# Substitutions in a minibinder against a Burkholderia DUF4276 family protein

The target was a DUF4276 family protein from Burkholderia.

Target sequence: MYIVITEDQTDFDAIKIIIRRLAGNPNLTVKGRGLGGAGEIKNKGAAIITAFVSNETKGCIVVRDCDGRDSEGKFRSLKSDVFDKIDFKQKPPYCIVLPKHELEAWYLADIGCVTNVWPQWRPTEKYNQPESIENAKEELFKISRVKKLQPRYATSDGASIAKYLDLSTVRRKCPSFEPLHILITRSEGNV

Starting minibinder: MSALQKRVGRELDKELLKLQKRARKEGLSFQEIEAEAEKIAKAVAKLFGVELKNKAVTVKGHVWVVIWTEKPNGEPLPLSVMQIT

A model of the two together, with the target as the first chain:
């Protein structure tokens, strides 16, 4: 079982699907939730992890969007604010996942997969460095639009997209994915 | 979260805030806080017709209470998380 804390519930729902896919187990237990932003992660993350950790915990994962420039500082802050507060005899393995700007960059990495969710949407855009996009969420809204209609993509669709992403492609294009990949594959024994 | 789950979370926050103020004023022990949190979770569960579980934990010398509901698949959803001391 894994414990996951994210900034919001839509990210949590997508990360859960990705973890299950990386583990090769669609019934894998994932505990935790999306919180109300980075401040809530700082304030509540350690208490939630402490409450849910057990002998069956294979890993703990905190996901937070970076502002694009201070990933080392944000890593240290999250480590201090969450994981260093937890007083276990044996801490479970953990990782801190920091999408450079927004989690939507992972979806842009394999944007063609959205056709599985929306059969009439067949994007021609290609993103070789999706984490360089400052407004990945807005880019995804923009390319999902049909004329003057509402965007097809809403943030709640992230879990649906996560079902179909080519995770090897996401890993290759998105450095922020690597800590998650390593944690799950090591913890499940898929080295 | 459902509208019901949001209402449950707000009621839990309200009751846990009362427990927080009492615990700080009276110097309640971990065991006393855990017992009061269990009473709160049971009362709110009955009021709203939902299932709730609870746990008290220590983080850096402070007592916290976590109260959650479980989805039909056994997946926990925290509805209230509060530092009591």
């Amino acid at each position: 079982m894994y414990i996951v804390i994210t900034e919001d519930q839509t990210d949590f729902d997508a990360i859960k699907i990705i973890i299950r896919r990386l583990a090769g187990n669609p019934n894998l237990t994932v505990k935790g939730r999306g919180l109300g932003g980075a401040g809530e992660i700082k304030n509540k993350g350690a208490a939630i992890i402490t409450a849910f950790v057990s002998n069956e915990t294979k890993g703990c994962i905190v996901v937070r969007d970076c502002d694009g420039r201070d990933s080392e500082g944000k890593f240290r802050s999250l480590k201090s604010d969450v994981f260093d507060k937890i007083d276990f005899k044996q801490k479970p393995p953990y990782c801190i996942v920091l999408p450079k700007h927004e989690l939507e960059a992972w979806y842009l990495a394999d944007i063609g997969c959205v056709t599985n969710v929306w059969p009439q949407w067949r994007p021609t855009e290609k993103y070789n460095q999706p984490e360089s996009i400052e407004n990945a969420k807005e880019e995804l809204f923009k390319i999902s639009r049909v004329k003057k209609l509402q965007p097809r993509y809403a943030t709640s669709d992230g879990a649906s997209i996560a079902k179909y992403l080519d995770l090897s492609t996401v890993r290759r294009k998105c450095p922020s994915f690597e800590p998650l990949h390593i944690l799950i594959t090591r913890s499940e024994g898929n080295v | 979260m459902s509208a019901l789950q949001k209402r449950v979370g707000r009621e839990l926050d309200k009751e846990l805030l009362k427990l927080q103020k009492r615990a700080r004023k009276e110097g309640l022990s971990f065991q006393e806080i855990e017992a009061e949190a269990e009473k709160i979770a049971k009362a709110v569960a009955k009021l709203f017709g939902v299932e709730l579980k609870n746990k008290a934990v220590t983080v850096k010398g402070h007592v916290w209470v976590v109260i959650w509901t479980e989805k039909p698949n056994g997946e926990p959803l925290p509805l209230s998380v509060m530092q009591i001391t």

All structures and binding effects described here were computed, and experiments would be needed to confirm them.

## W to I at position 64 and E to D at position 75

These two binder substitutions sharply lowered predicted affinity. On the binder's second strand, W64 had rested against the target's helical residues N43, K44 and A47, whereas the smaller isoleucine reached only A47. On the third strand, D75 preserved the salt bridges to target K16 and R20. Position 64 was therefore the likelier cause, and the starting design remained the template for further variants.

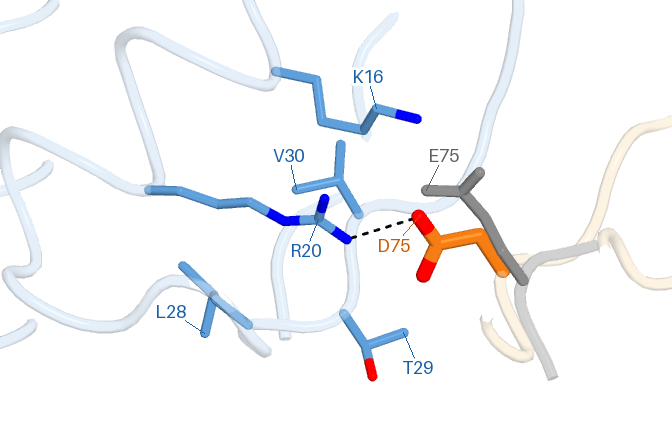
E to D at position 75, with the old side chain in gray, the new one in orange and target residues, including K16 and R20, in blue. These views use one predicted model apiece and draw its polar contacts as dashes; the description keeps to bonds found in a majority of the models.

## K to E at position 60 and V to Q at position 81

The variant was predicted to bind far more weakly and could not be placed reliably on the target. In the template, loop residue K60 lay against target K85, and V81, on the third strand, against target K44 and I48. A longer, polar glutamine may fit poorly there, although its effect was not separated from the charge reversal.

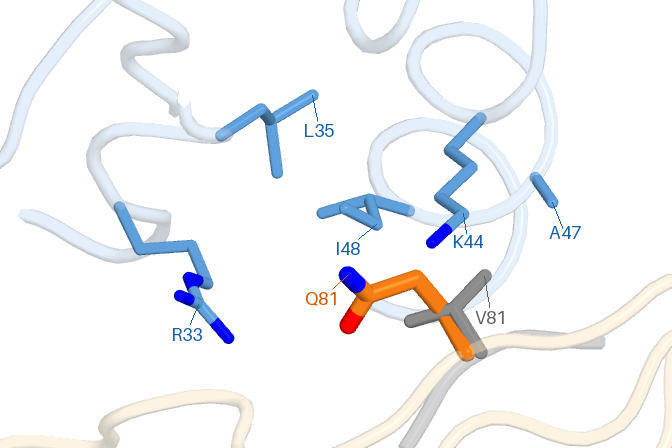
V to Q at position 81, near target K44, A47 and I48.

## V to A at position 57 and E to Q at position 75

The modelled interaction got weaker. On the binder's first strand, A57 still met target T50 but no longer reached A51. Neutral Q75 exchanged the salt bridges for a hydrogen bond to target K16 and contact with F12. Binder K55 also lost its hydrogen bond to the backbone of target A51. Reduced packing and lost charge pairing could both have contributed.

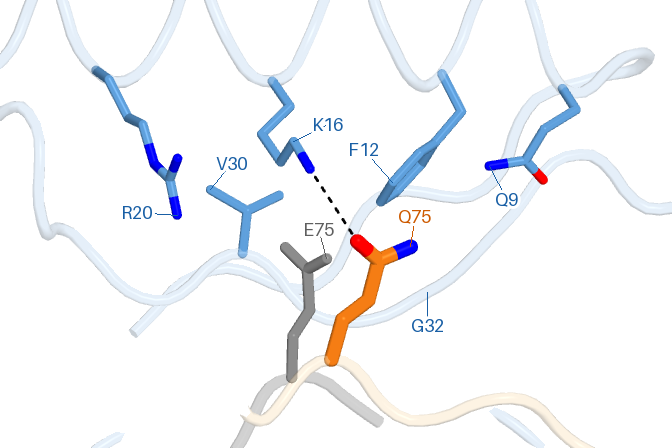
E to Q at position 75, with target F12, K16 and R20.

## V to T at position 57 and V to D at position 81

Predicted affinity fell steeply, and no dependable complex emerged. Threonine added a hydroxyl where valine had met target T50 and A51, while aspartate put a charge at the position facing target I48. The cost of burying that charge may have outweighed any attraction to nearby target K44.

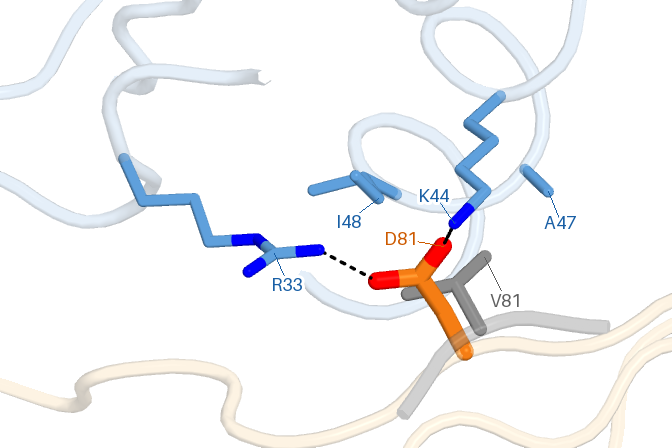
V to D at position 81, beside target K44 and I48.

## R to K at position 10 and E to D at position 75

This variant was predicted to bind more tightly and became the template. Position 10, in the binder's first helix, made no stable target contact with either side chain. D75 retained the salt bridges to target K16 and R20 and added contact with V30, suggesting that the shorter acid fitted more snugly, though an indirect effect of K10 remained possible. The result also pointed to I64 as the liability in the first variant.

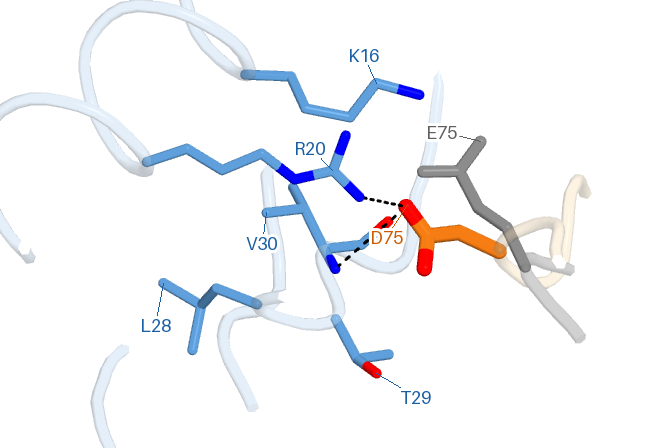
E to D at position 75, with target K16, R20 and V30.

## D to M at position 75 and V to Q at position 81

The modelled interaction became much weaker than the new template's, with no trustworthy binding geometry. Methionine could not supply the charge that had paired with target K16 and R20, and glutamine again replaced the compact valine beside target I48. Either substitution could have been responsible.

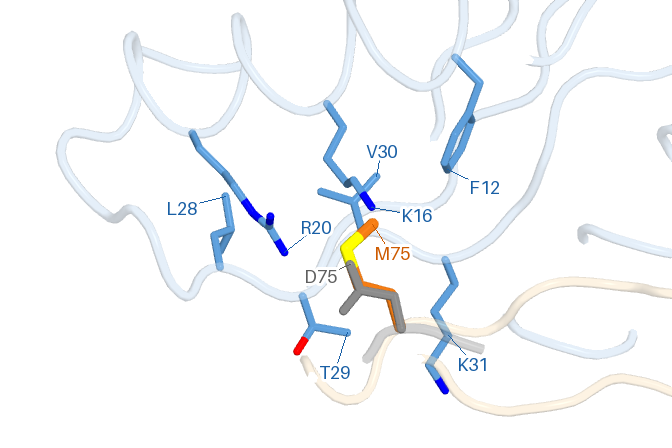
D to M at position 75, overlaid on the template's pose, with target F12, K16, R20 and V30.

## V to F at position 66 and W to M at position 68

Predicted affinity decreased greatly, and the binder's placement became uncertain. On the template's second strand, V66 sat against target A47 and A51, and W68 against target F52. Phenylalanine may have been too bulky so close to the target helix, while methionine gave up an aromatic pairing.

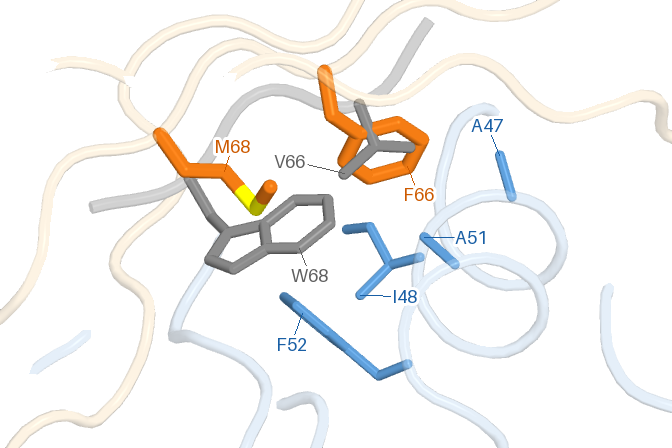
V to F at position 66 and W to M at position 68, with target A47, I48, A51 and F52.

## K to W at position 55 and D to V at position 75

A large fall in predicted affinity followed. On the first strand, W55 touched target A51, as the lysine had. V75, however, only grazed target F12, K16, R20 and V30, making the loss of the salt bridges the more plausible explanation.

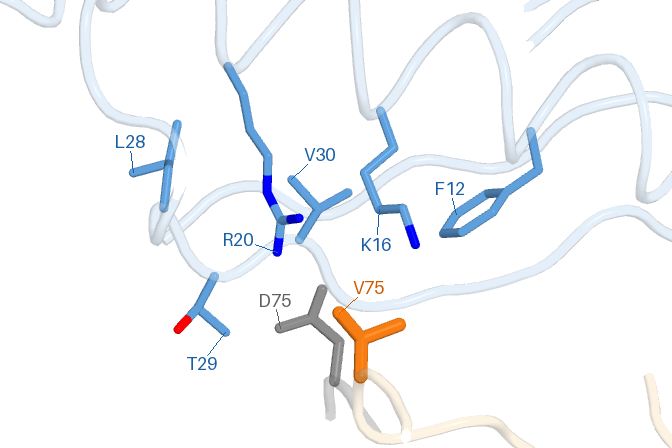
D to V at position 75, with target F12, K16, R20 and V30.

## V to S at position 57 and V to Y at position 81

The variant was predicted to bind much more weakly and yielded no reliable bound structure. Serine offered less nonpolar surface to target T50 and A51, and tyrosine may have overfilled the space beside target K44 and I48.

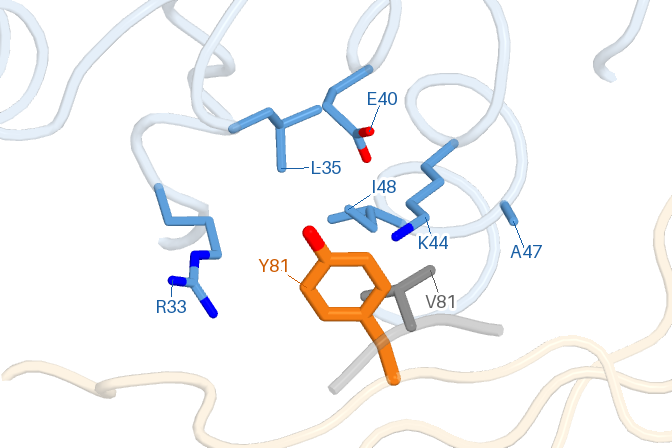
V to Y at position 81, among target R33, E40, K44 and I48.

## M to Q at position 1 and P to V at position 76

Predicted affinity was essentially unchanged, and the template was retained. The binder's first residue only brushed target Q9 and R33 in either form. On the third strand, V76 kept the contacts with target K31 and F52 and formed backbone hydrogen bonds with V30 and G32, consistent with its having the amide hydrogen that proline lacks. These bonds brought no net gain, perhaps because binder V66 lost contact with target A47.

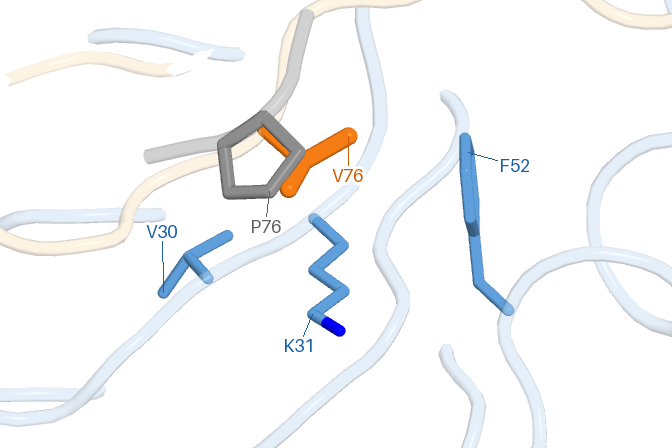
P to V at position 76, with target V30, K31 and F52.

## M to L at position 1 and V to H at position 57

The modelled interaction weakened greatly. L1 remained peripheral, while H57 kept target T50 and A51 and added packing and a hydrogen bond to the backbone at A47. Neighbouring binder V59, however, traded target A46 and A47 for T50. The larger ring may have gained its contacts at the expense of the strand's fit along the helix.

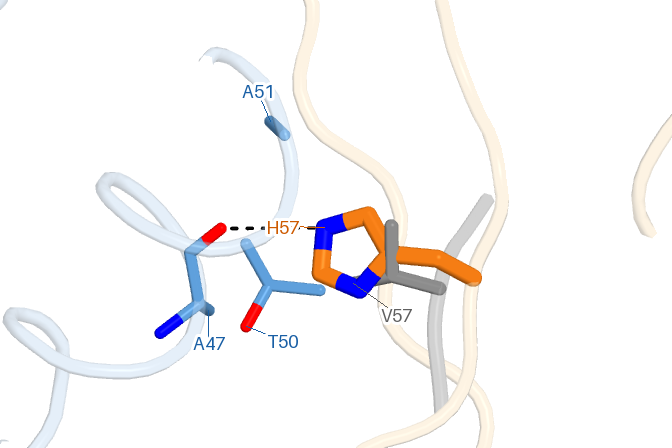
V to H at position 57, with target A47, T50 and A51.

## M to S at position 1 and V to I at position 59

Predicted affinity held about level, so neither substitution was kept. S1 had no persistent target contact. I59 extended the first strand's packing from target A46 and A47 to T50 and K85, but binder W64 lost contact with target N43 and K44. The gains and losses may have cancelled.

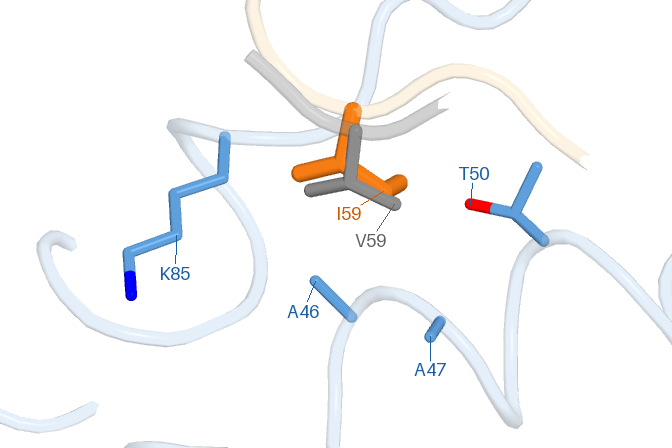
V to I at position 59, with target A46, A47, T50 and K85.

## W to M at position 68 and D to Y at position 75

This variant was predicted to bind more weakly. M68 still reached target F52, whereas Y75 lost the salt bridges and made only glancing contact with target V30. The missing acid was again a likely cause, although the smaller side chain at position 68 may have contributed.

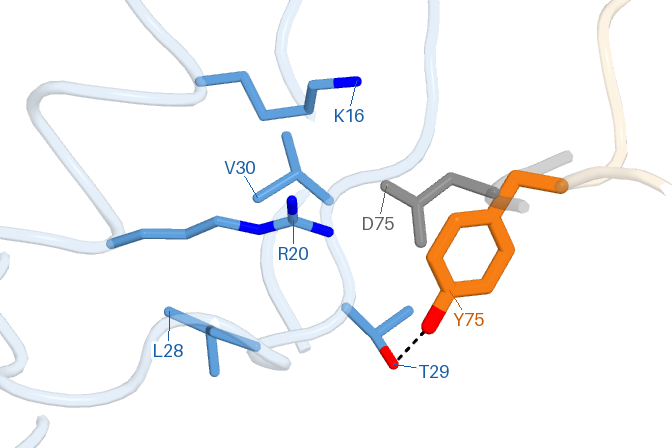
D to Y at position 75, with target K16, R20 and V30.

## L to F at position 77 and V to T at position 81

The modelled interaction was about as strong as before, and the template stayed in place. On the third strand, F77 lay against target R33 as leucine had, and T81 preserved the contacts with target K44 and I48. Threonine is polar but shaped like valine, which suggested that position 81 depended more on a small, branched shape than on strict hydrophobicity.

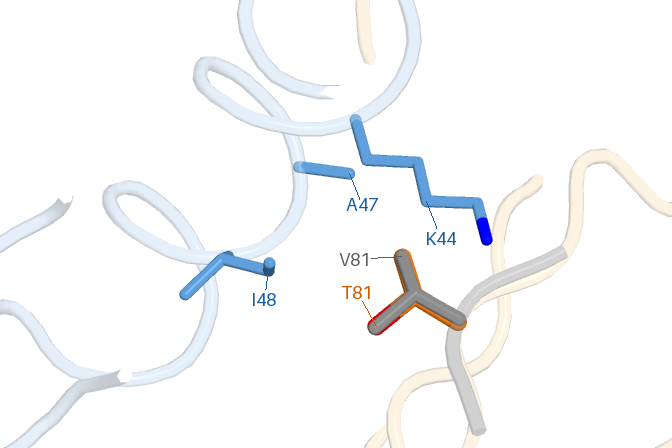
V to T at position 81, with target K44, A47 and I48.

## K to S at position 55 and V to L at position 59

Predicted affinity fell sharply. The short S55 scarcely reached target A51, against which the lysine had rested. L59 kept target A46 and A47 and added T50 and I86, so the lost packing at position 55 seemed the likelier cause.

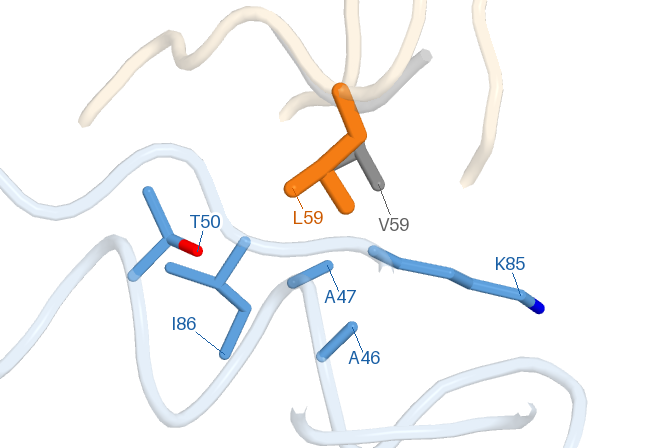
V to L at position 59, with target A46, A47, T50 and I86.

## V to L at position 59 and P to A at position 76

Predicted affinity rose, and both substitutions entered the template. L59 reached beyond target A46 and A47 to K85 and I86. A76 retained target K31 and F52 and gained a backbone hydrogen bond with G32, while binder N73 formed one with target T29. Neither substitution was tested alone, but the result implicated S55 in the preceding variant's decline. Binder W64 lost target N43 and K44 here too, so those contacts alone did not explain the first variant's outcome.

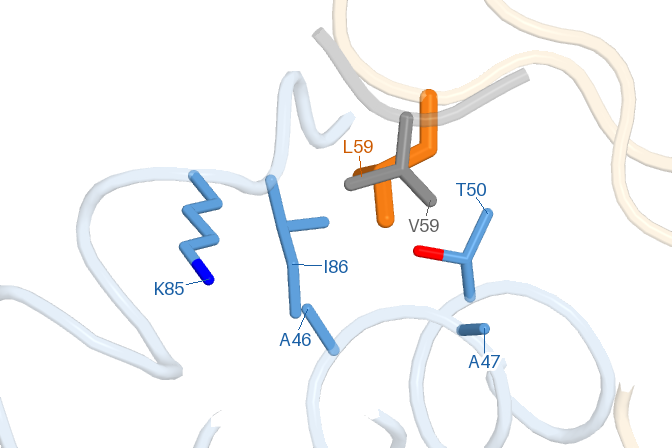
V to L at position 59, with target A46, A47, K85 and I86.

## The resulting design and the target's preferences

The best design carried R to K at position 10, V to L at position 59, E to D at position 75 and P to A at position 76. It was predicted to bind far more tightly than the start, with a confidently modelled interface.

Final sequence: MSALQKRVGKELDKELLKLQKRARKEGLSFQEIEAEAEKIAKAVAKLFGVELKNKAVTLKGHVWVVIWTEKPNGDALPLSVMQIT

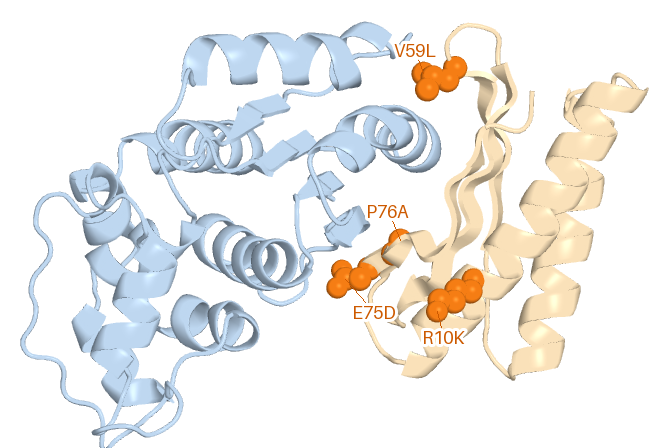
The whole final complex, with the target in pale blue, the binder in pale orange and the side chains that differ from the start as orange spheres.

Because substitutions came in pairs, the preferences at single positions remained inferences. Along the target helix bearing A46, A47, T50 and A51, the predictions favored a binder with a long lysine at position 55, a compact valine at 57 and an aliphatic residue at 59, where leucine reached target K85 and I86. They also favored keeping binder W64, V66 and W68 against target A47, A51 and F52, respectively.

On the binder's third strand, the predictions favored an acid at position 75, preferably aspartate, facing the target's basic K16 and R20. In the final model it paired with target R20 and hydrogen-bonded to the backbone of V30. Position 76 suited a small residue able to bond backbone to backbone with target G32, next to where the unchanged binder P78 met target R33. Position 81 suited valine or threonine against target K44 and I48.

The changes to avoid, each associated with weaker predicted binding, were removal of the acid at 75, longer or charged residues at 81, smaller, polar or bulkier residues at 57, serine at 55, isoleucine at 64 and probably a large ring at 66.